# Editing a minibinder against a tail terminator

The target is the tail terminator from Alphaproteobacteria.

Target sequence: MSKRHDVDQAVLALVRAALPDHEVIGLEDGAERVRRTGQFETVTVRDGELDEEGVDLSPPTWHWQHRVPIELRAYKQTRPLRQILDGIAGKVGAAVAADRELGGMVSYLDVSGLEIEPLSSFATRTELGATFDIIATYSTSTPL

Starting binder sequence: SLSRFDRKPMKAAAARKFLRRERRKFLKKYAPLLLSGKISQEEYKKLRSEFKEEMKKIVEKMLQ

Predicted structure:
């Protein structure tokens, strides 16, 4: 398995461990399982994407920033939806802070800021979405 | 049909797939040239910077 795949899987595992009471939709097939019946809060971990920060030639070493988007949704709550999404993001951020090397798989693990995306309201339903990234820094001996 | 929030994640997924494909093309073309010395590190860094800027512009349009 590639390093990228291993990092994606380890990030998914970290998010699941941080959110044991939430449905965390993973990498393999999230589209059909957007929401289970009775779930008002969902977390989706998307496939990560690499950005090349640099390359050394002696020996060849590629330095990567690997971004894994985390998408959050909440609706039909008695509590403020923004407060719910902030709480979820906070739990994930704390899990990252407790494992900055992702079990030794990466040099550094970080989180981006949470971006709130208000959704259209319908007469019977209100939704709020948000996104943030988990960002892993690591190196490989090959570019692919 | 999908909600507006669902449509944004679908556009973002398409953009990520596009970026992955384009980055693979870039690396397949230029990494061998860099490793063989046919282009310098300075030339490679310039090509990478131009690639990233072009990708940024295209992705911004895909997400609109």
């Amino acid at each position: 398995m590639s390093k990228r795949h291993d990092v994606d899987q380890a990030v998914l595992a970290l998010v699941r461990a941080a959110l044991p009471d939430h449905e965390v939709i993973g990498l393999e097939d999230g589209a059909e399982r957007v929401r289970r019946t009775g779930q008002f809060e969902t977390v989706t971990v998307r496939d990560g994407e690499l950005d090349e920060e640099g390359v050394d030639l002696s020996p060849p070493t590629w330095h990567w920033q690997h971004r894994v988007p985390i998408e959050l949704r909440a609706y039909k709550q008695t509590r403020p939806l923004r407060q719910i999404l902030d709480g979820i993001a906070g739990k994930v951020g704390a899990a990252v802070a407790a494992d900055r090397e992702l079990g030794g798989m990466v040099s550094y693990l970080d989180v981006s800021g949470l971006e709130i995306e208000p959704l259209s309201s319908f007469a019977t339903r209100t939704e709020l979405g948000a996104t943030f990234d988990i960002i892993a820094t690591y190196s490989t001996s090959t570019p692919l | 049909s999908l909600s507006r929030f669902d449509r944004k994640p679908m556009k973002a997924a398409a953009a990520r797939k596009f970026l992955r494909r384009e980055r693979r093309k870039f690396l397949k073309k230029y990494a061998p040239l860099l490793l063989s010395g046919k282009i310098s590190q300075e030339e490679y860094k310039k090509l990478r910077s131009e690639f990233k800027e072009e990708m940024k512009k295209i992705v911004e349009k895909m997400l609109q």

All structures and binding effects described here are predicted by computer, and none is measured in a laboratory.

## Trial 1: Leu27Val + Leu34Gly + Lys52Arg

The Leu27Val + Leu34Gly + Lys52Arg change is predicted to hurt binding badly, so the starting design remains the parent, the best design so far. In the parent, binder Leu27 rests against target Pro143 and Leu144, binder Leu34 covers target Val55 and Leu57, and binder Lys52 forms a salt bridge with target Asp51. The variant cannot be placed reliably on the target. Shrinking both leucines plausibly costs hydrophobic contact, and glycine can destabilize a helix.

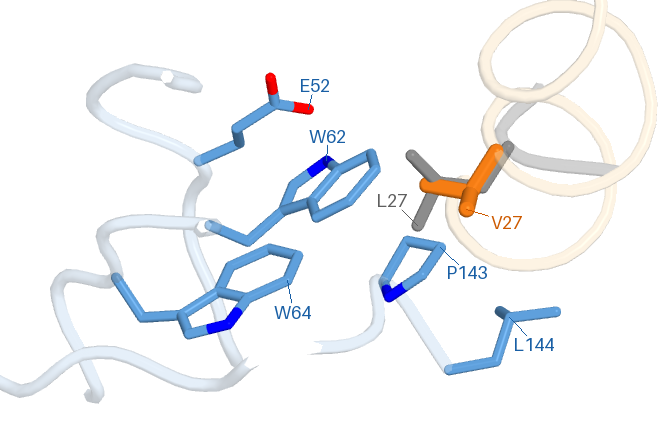
Leu27Val is overlaid on the parent's pose near target Trp64, Pro143 and Leu144, with the old side chain gray, the new one orange and target residues blue. Dashes in these pictures mark polar contacts in a single prediction; the text goes by what most predictions agree on, which may be fewer bonds.

## Trial 2: Phe5Tyr + Arg48Lys + Lys52His

Think of Phe5Tyr + Arg48Lys + Lys52His as a large downgrade to predicted binding. In the parent, which stays, Phe5 lies against target Arg73, Glu117 and Leu119, while the second helix's Arg48 and Lys52 pair with target Glu52 and Asp51. No dependable binding position emerges for the variant. These edits look conservative, but lysine offers fewer hydrogen-bonding options than arginine and histidine is mostly uncharged, which may suit this acidic strand poorly.

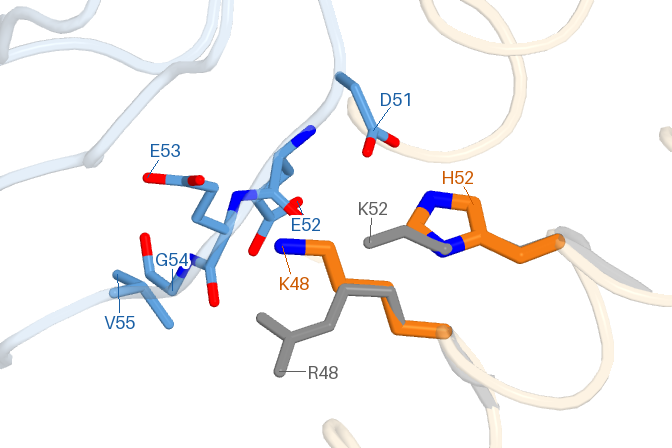
Arg48Lys + Lys52His is overlaid on the parent's pose beside target Asp51 and Glu52.

## Trial 3: Lys8Gln + Arg23Lys + Leu27Gln

Predicted engagement of the target by the Lys8Gln + Arg23Lys + Leu27Gln variant wanes, and the edits are dropped. The parent's Lys8 touches target Glu117, and its Arg23 both pairs with target Glu49 and hydrogen-bonds to the backbone of target Leu50. The variant's placement is uncertain. Lysine may struggle to do both of arginine's jobs, and glutamine may fit the nonpolar surface beside binder position 27 less well.

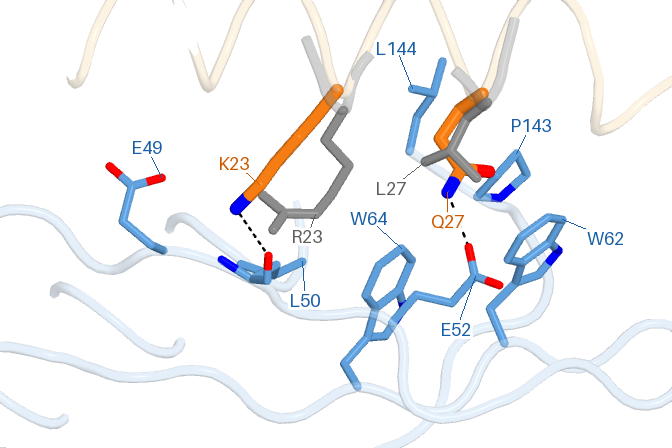
Arg23Lys + Leu27Gln is shown with target Glu49, Leu50, Pro143 and Leu144.

## Trial 4: Ala31Val + Arg48Tyr + Glu54Lys

The Ala31Val + Arg48Tyr + Glu54Lys change hurts modelled binding severely, so the parent stands. Before editing, binder Ala31 sits against target Pro143, binder Arg48 pairs with target Glu52, and binder Glu54 has no consistent partner. Afterward there is no trustworthy complex to inspect. Losing the salt bridge could matter, as could crowding by the branched valine.

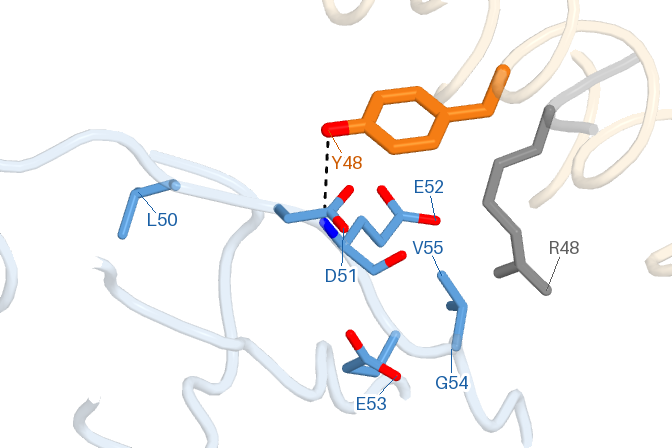
Arg48Tyr is shown beside target Asp51, Glu52 and Val55.

## Trial 5: Leu27Tyr

Think of Leu27Tyr as an upgrade to predicted binding, and this variant becomes the parent. On the binder's first helix, Tyr27 keeps leucine's contacts with target Pro143 and Leu144, reaches target Trp64 and hydrogen-bonds to target Glu52. A ring tipped with a hydroxyl seems well matched to a nonpolar patch bordered by an acid.

Elsewhere, binder Tyr44 gains a hydrogen bond to target Trp62, and binder Arg48 gains a salt bridge to target Asp51. In exchange, binder Lys28 draws back from target Leu144, binder Lys52 loses its hydrogen bond to the backbone of target Glu52, and binder Arg23 approaches the similarly charged target Arg4.

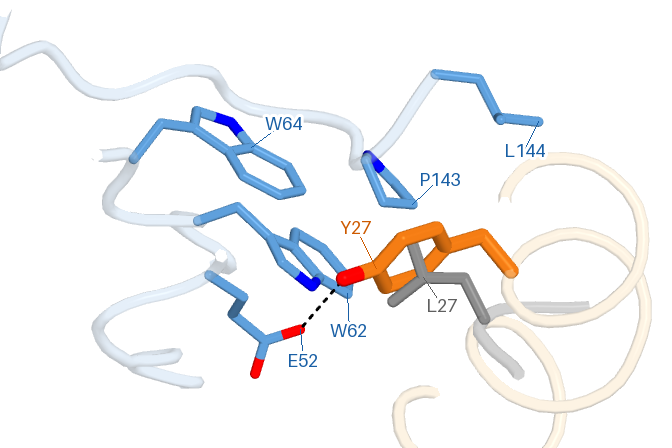
Leu27Tyr is shown among target Glu52, Trp64, Pro143 and Leu144.

## Trial 6: Arg4Asn + Arg16Asp + Arg23Tyr

Computed engagement by the Arg4Asn + Arg16Asp + Arg23Tyr variant weakens, and the parent is kept. Binder Asp16 turns a likely repulsion from target Arg46 into a salt bridge. However, binder Tyr23 loses arginine's hold on target Leu50, and the binder shifts position. Binder residue 4 has no lasting contact either way. An attractive new charge pair apparently need not repay losses elsewhere.

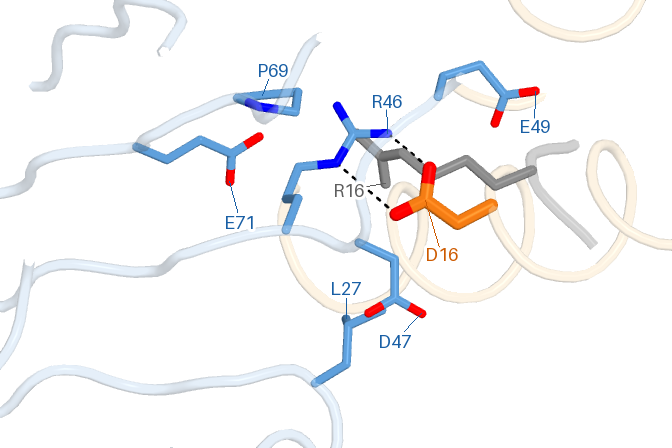
Arg16Asp is shown with target Arg46, Pro69 and Glu71.

## Trial 7: Tyr27Leu + Ala31Arg + Arg48Tyr

The Tyr27Leu + Ala31Arg + Arg48Tyr change is expected to hurt binding greatly and is discarded. It undoes the edit of trial 5, puts a long charged side chain where binder Ala31 meets target Trp62, and removes the charge paired with target Asp51 and Glu52. Any of these could contribute, and the variant finds no convincing placement.

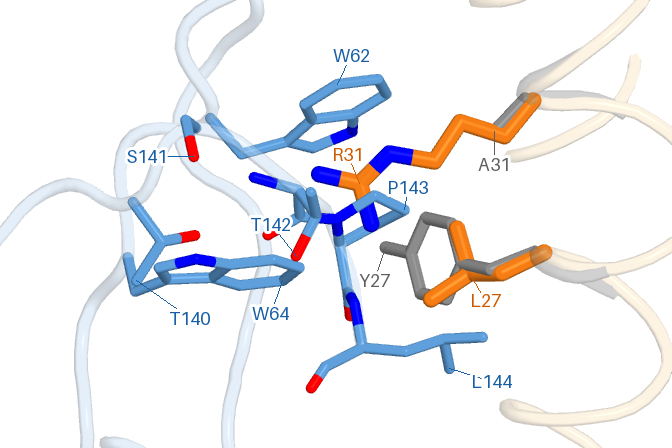
Tyr27Leu + Ala31Arg is overlaid on the parent's pose near target Trp62, Trp64 and Pro143.

## Trial 8: Phe5Ile + Arg16Tyr + Lys52Glu

Think of Phe5Ile + Arg16Tyr + Lys52Glu as a steep downgrade to modelled binding, leaving the parent in place. The parent's Phe5 lies on target Arg73, Glu117 and Gly129, its Arg16 touches target Arg46, and its Lys52 pairs with target Asp51. The new contacts cannot be read reliably. Glutamate facing Asp51 would probably repel it, though the other edits may share the blame.

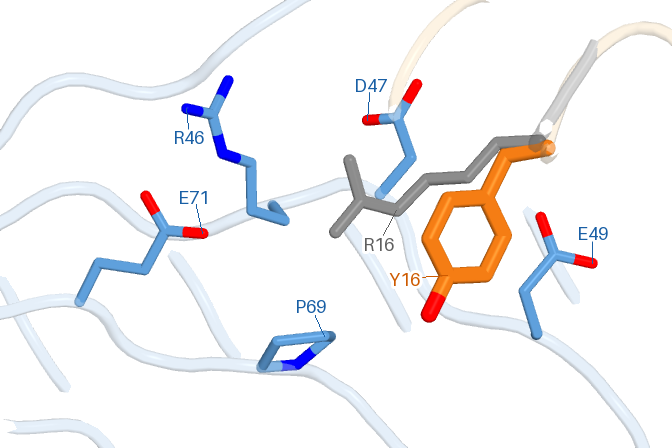
Arg16Tyr is overlaid on the parent's pose near target Arg46, Glu49 and Glu71.

## Trial 9: Arg21Glu + Lys25Glu + Arg48Gln

Predicted engagement by the Arg21Glu + Lys25Glu + Arg48Gln variant persists about unchanged, and the parent stays. Binder positions 21 and 25 make no regular target contact before or after. Binder Gln48 gives up the salt bridges to target Asp51 and Glu52, but still touches Glu52 and hydrogen-bonds to it, which may partly compensate. Binder Lys52 regains its backbone hydrogen bond there, while binder Phe5 leaves target Arg73.

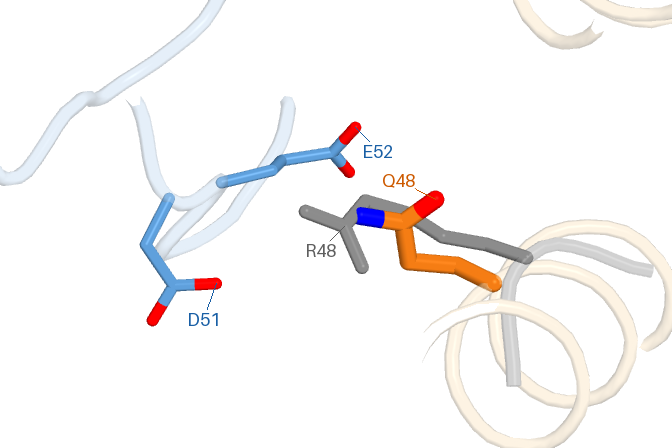
Arg48Gln is shown with target Asp51 and Glu52.

## Trial 10: Lys28Glu + Tyr44Arg + Arg48His

The Lys28Glu + Tyr44Arg + Arg48His change hurts computed binding sharply and is set aside. The parent's Lys28 only grazes target Leu144, but its Tyr44 hydrogen-bonds to target Glu52 and Trp62 and leans on target Val55. The variant's binding position is unresolved. Arginine probably cannot reproduce that ring's fit, and histidine is unlikely to sustain the salt bridges of binder Arg48.

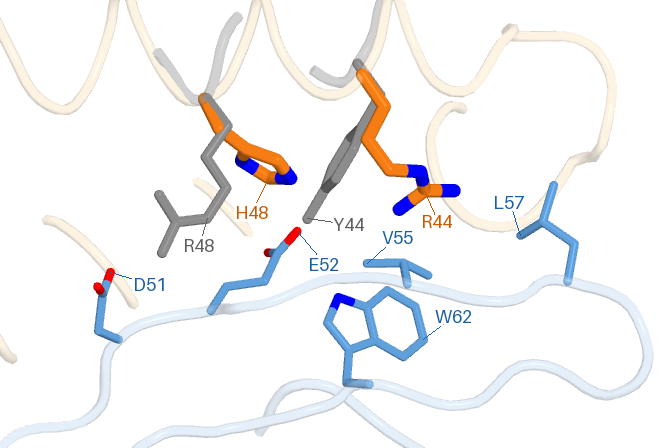
Tyr44Arg + Arg48His is overlaid on the parent's pose near target Asp51, Glu52, Val55 and Trp62.

## Trial 11: Met10Arg

Think of Met10Arg as a neutral edit for predicted binding, and it is not carried forward. Binder Met10 just brushes target Glu32, and arginine finds no stable partner, although binder Arg4 picks up a contact with target Thr131. A nearby opposite charge does not guarantee a salt bridge.

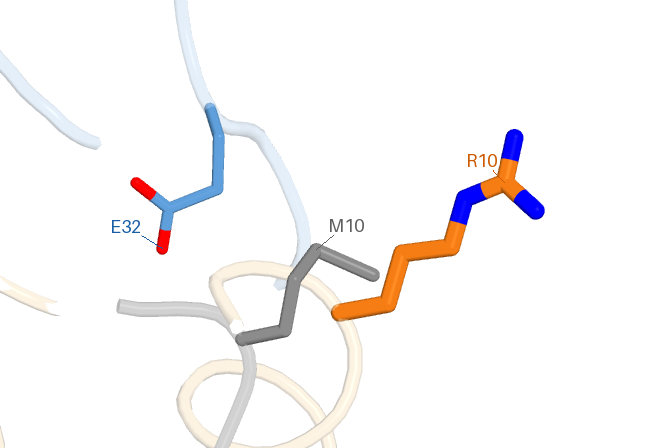
Met10Arg is shown with target Glu32.

## Trial 12: Arg4Gln + Arg20Gln + Arg24Tyr

Modelled engagement by the Arg4Gln + Arg20Gln + Arg24Tyr variant holds roughly level, so the parent remains. Binder Gln20 loses a salt bridge to target Glu49 but also removes a positive charge beside target Arg4, and these effects may cancel. Binder Tyr24 touches target Leu144 as arginine does, and binder position 4 still lacks a regular partner.

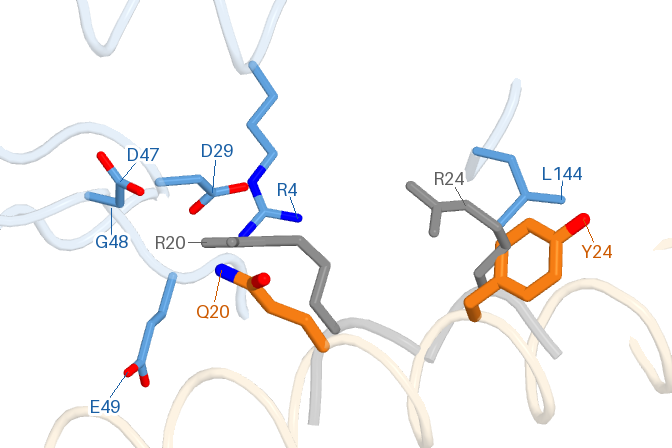
Arg20Gln + Arg24Tyr is shown with target Arg4, Glu49 and Leu144.

## Trial 13: Arg48Gln

The Arg48Gln change alone is predicted to hurt binding badly and is dropped. It removes the charge that pairs with target Asp51 and Glu52, and no reliable complex results. This suggests that those salt bridges matter in the parent. Yet trial 9 tolerates the same edit alongside Arg21Glu + Lys25Glu, so the need for arginine appears to depend on context. The contacts do not explain the difference.

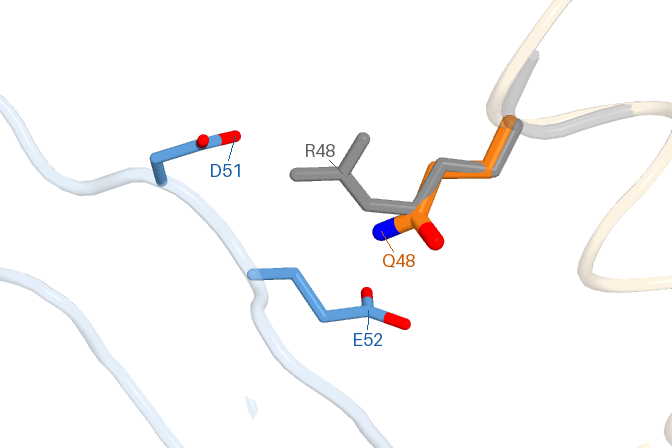
Arg48Gln is overlaid on the parent's pose beside target Asp51 and Glu52.

## Trial 14: Ser1Asn + Met10Tyr + Arg24Ile

Think of Ser1Asn + Met10Tyr + Arg24Ile as neutral for computed binding, with the parent retained. Binder Asn1 and Tyr10 make no persistent contact, while Ile24 preserves the contact with target Leu144. Binder Lys28 also settles against Leu144, and binder Arg48 adds a hydrogen bond to the backbone of target Glu52, without evident benefit.

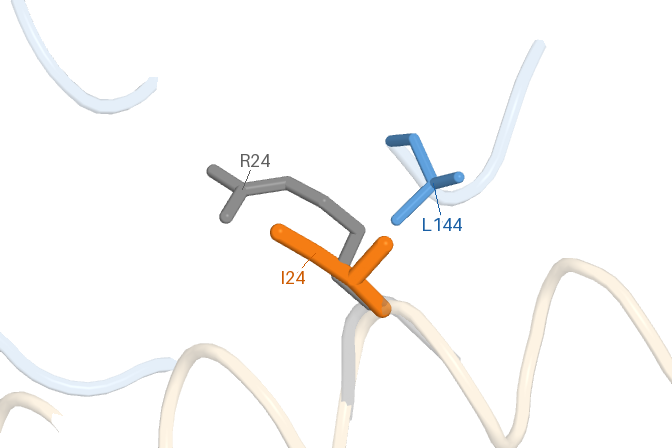
Arg24Ile is shown with target Leu144.

## Trial 15: Pro9Leu + Lys17Val + Lys25Glu

Predicted engagement by the Pro9Leu + Lys17Val + Lys25Glu variant intensifies, making it the new parent. Binder Pro9 only skims target Arg46, whereas Leu9 rests against target Glu71. Binder Arg16 gains contact with target Pro69, and binder Tyr27 loses target Leu144. Binder positions 17 and 25 have no consistent partners in either design. Leucine may help through its reach and because it suits a helix better than proline, but its effect is not isolated.

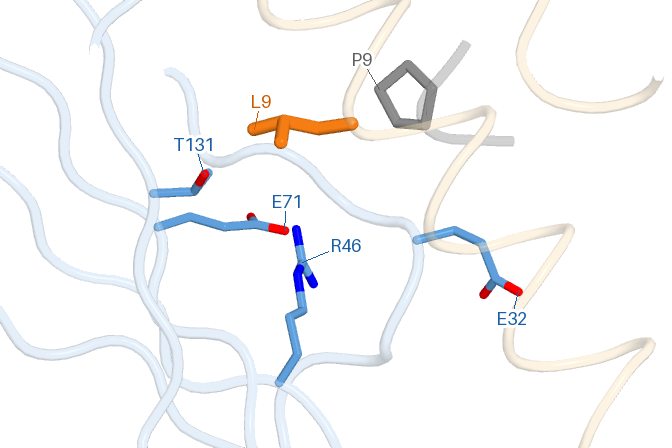
Pro9Leu is shown with target Arg46, Glu71 and Thr131.

## Trial 16: Val17Lys

The Val17Lys change is neutral for predicted binding, so the parent keeps Val17. Neither side chain holds on to the target. This reversal suggests that the previous gain comes from Pro9Leu, Lys25Glu or both.

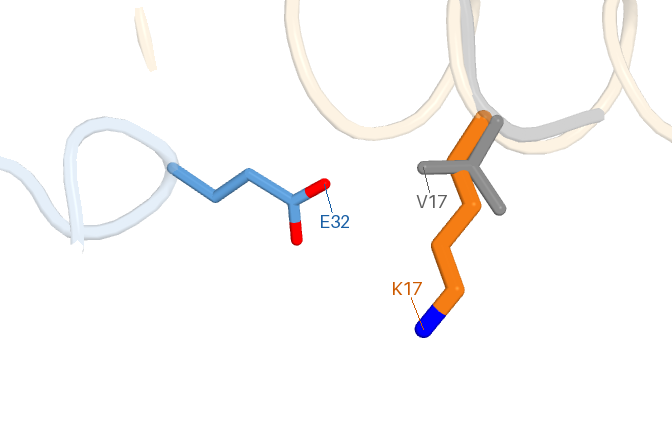
Val17Lys is shown with target Glu32.

## The resulting design

The best design is that of trial 15, carrying Pro9Leu + Lys17Val + Lys25Glu + Leu27Tyr. It is predicted to bind far better than the start, and its interface is modelled with confidence.

Final binder sequence: SLSRFDRKLMKAAAARVFLRRERREFYKKYAPLLLSGKISQEEYKKLRSEFKEEMKKIVEKMLQ

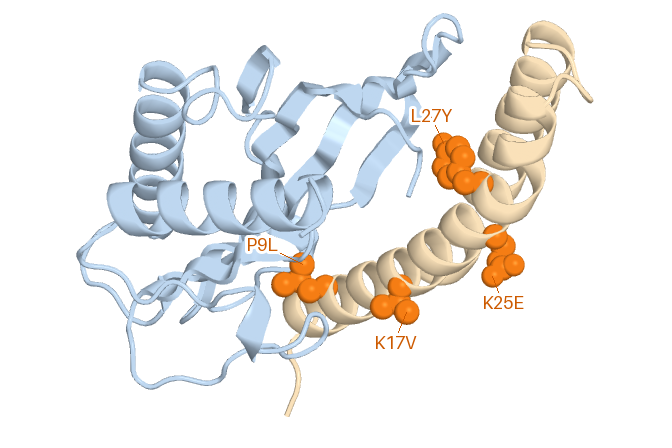
The whole final complex is shown with the target pale blue, the binder pale orange and side chains that differ from the start as orange spheres.

## What this target wants from a binder

The predictions most clearly favor tyrosine at binder position 27, bridging the target's nonpolar Trp64 and Pro143 and its acidic Glu52. Binder Tyr44 similarly combines packing with hydrogen bonds. Along the target's acidic stretch from Asp47 to Glu52, they favor positive side chains, especially binder Arg48 and, less certainly, Arg23 and Lys52.

The best model also has small Ala31 and hydrophobic Leu34 and Leu35 on the binder covering target Val55, Leu57, Pro60 and Trp62, with binder Gln41 hydrogen-bonding to the Val55 backbone. At the other end, binder Phe5 and Leu9 supply nonpolar packing, and binder Arg16 pairs with target Glu71. None of these positions is tested alone. Binder positions 1, 4, 10, 17, 20 and 24 each tolerate at least one substitution.

The predictions argue against removing the charge of binder Arg48 on its own. More tentatively, since these edits come in groups, they disfavor an acid at binder position 52, bulk at 31, glycine at 34, valine or glutamine at 27, and replacing Phe5, Arg23 or Tyr44.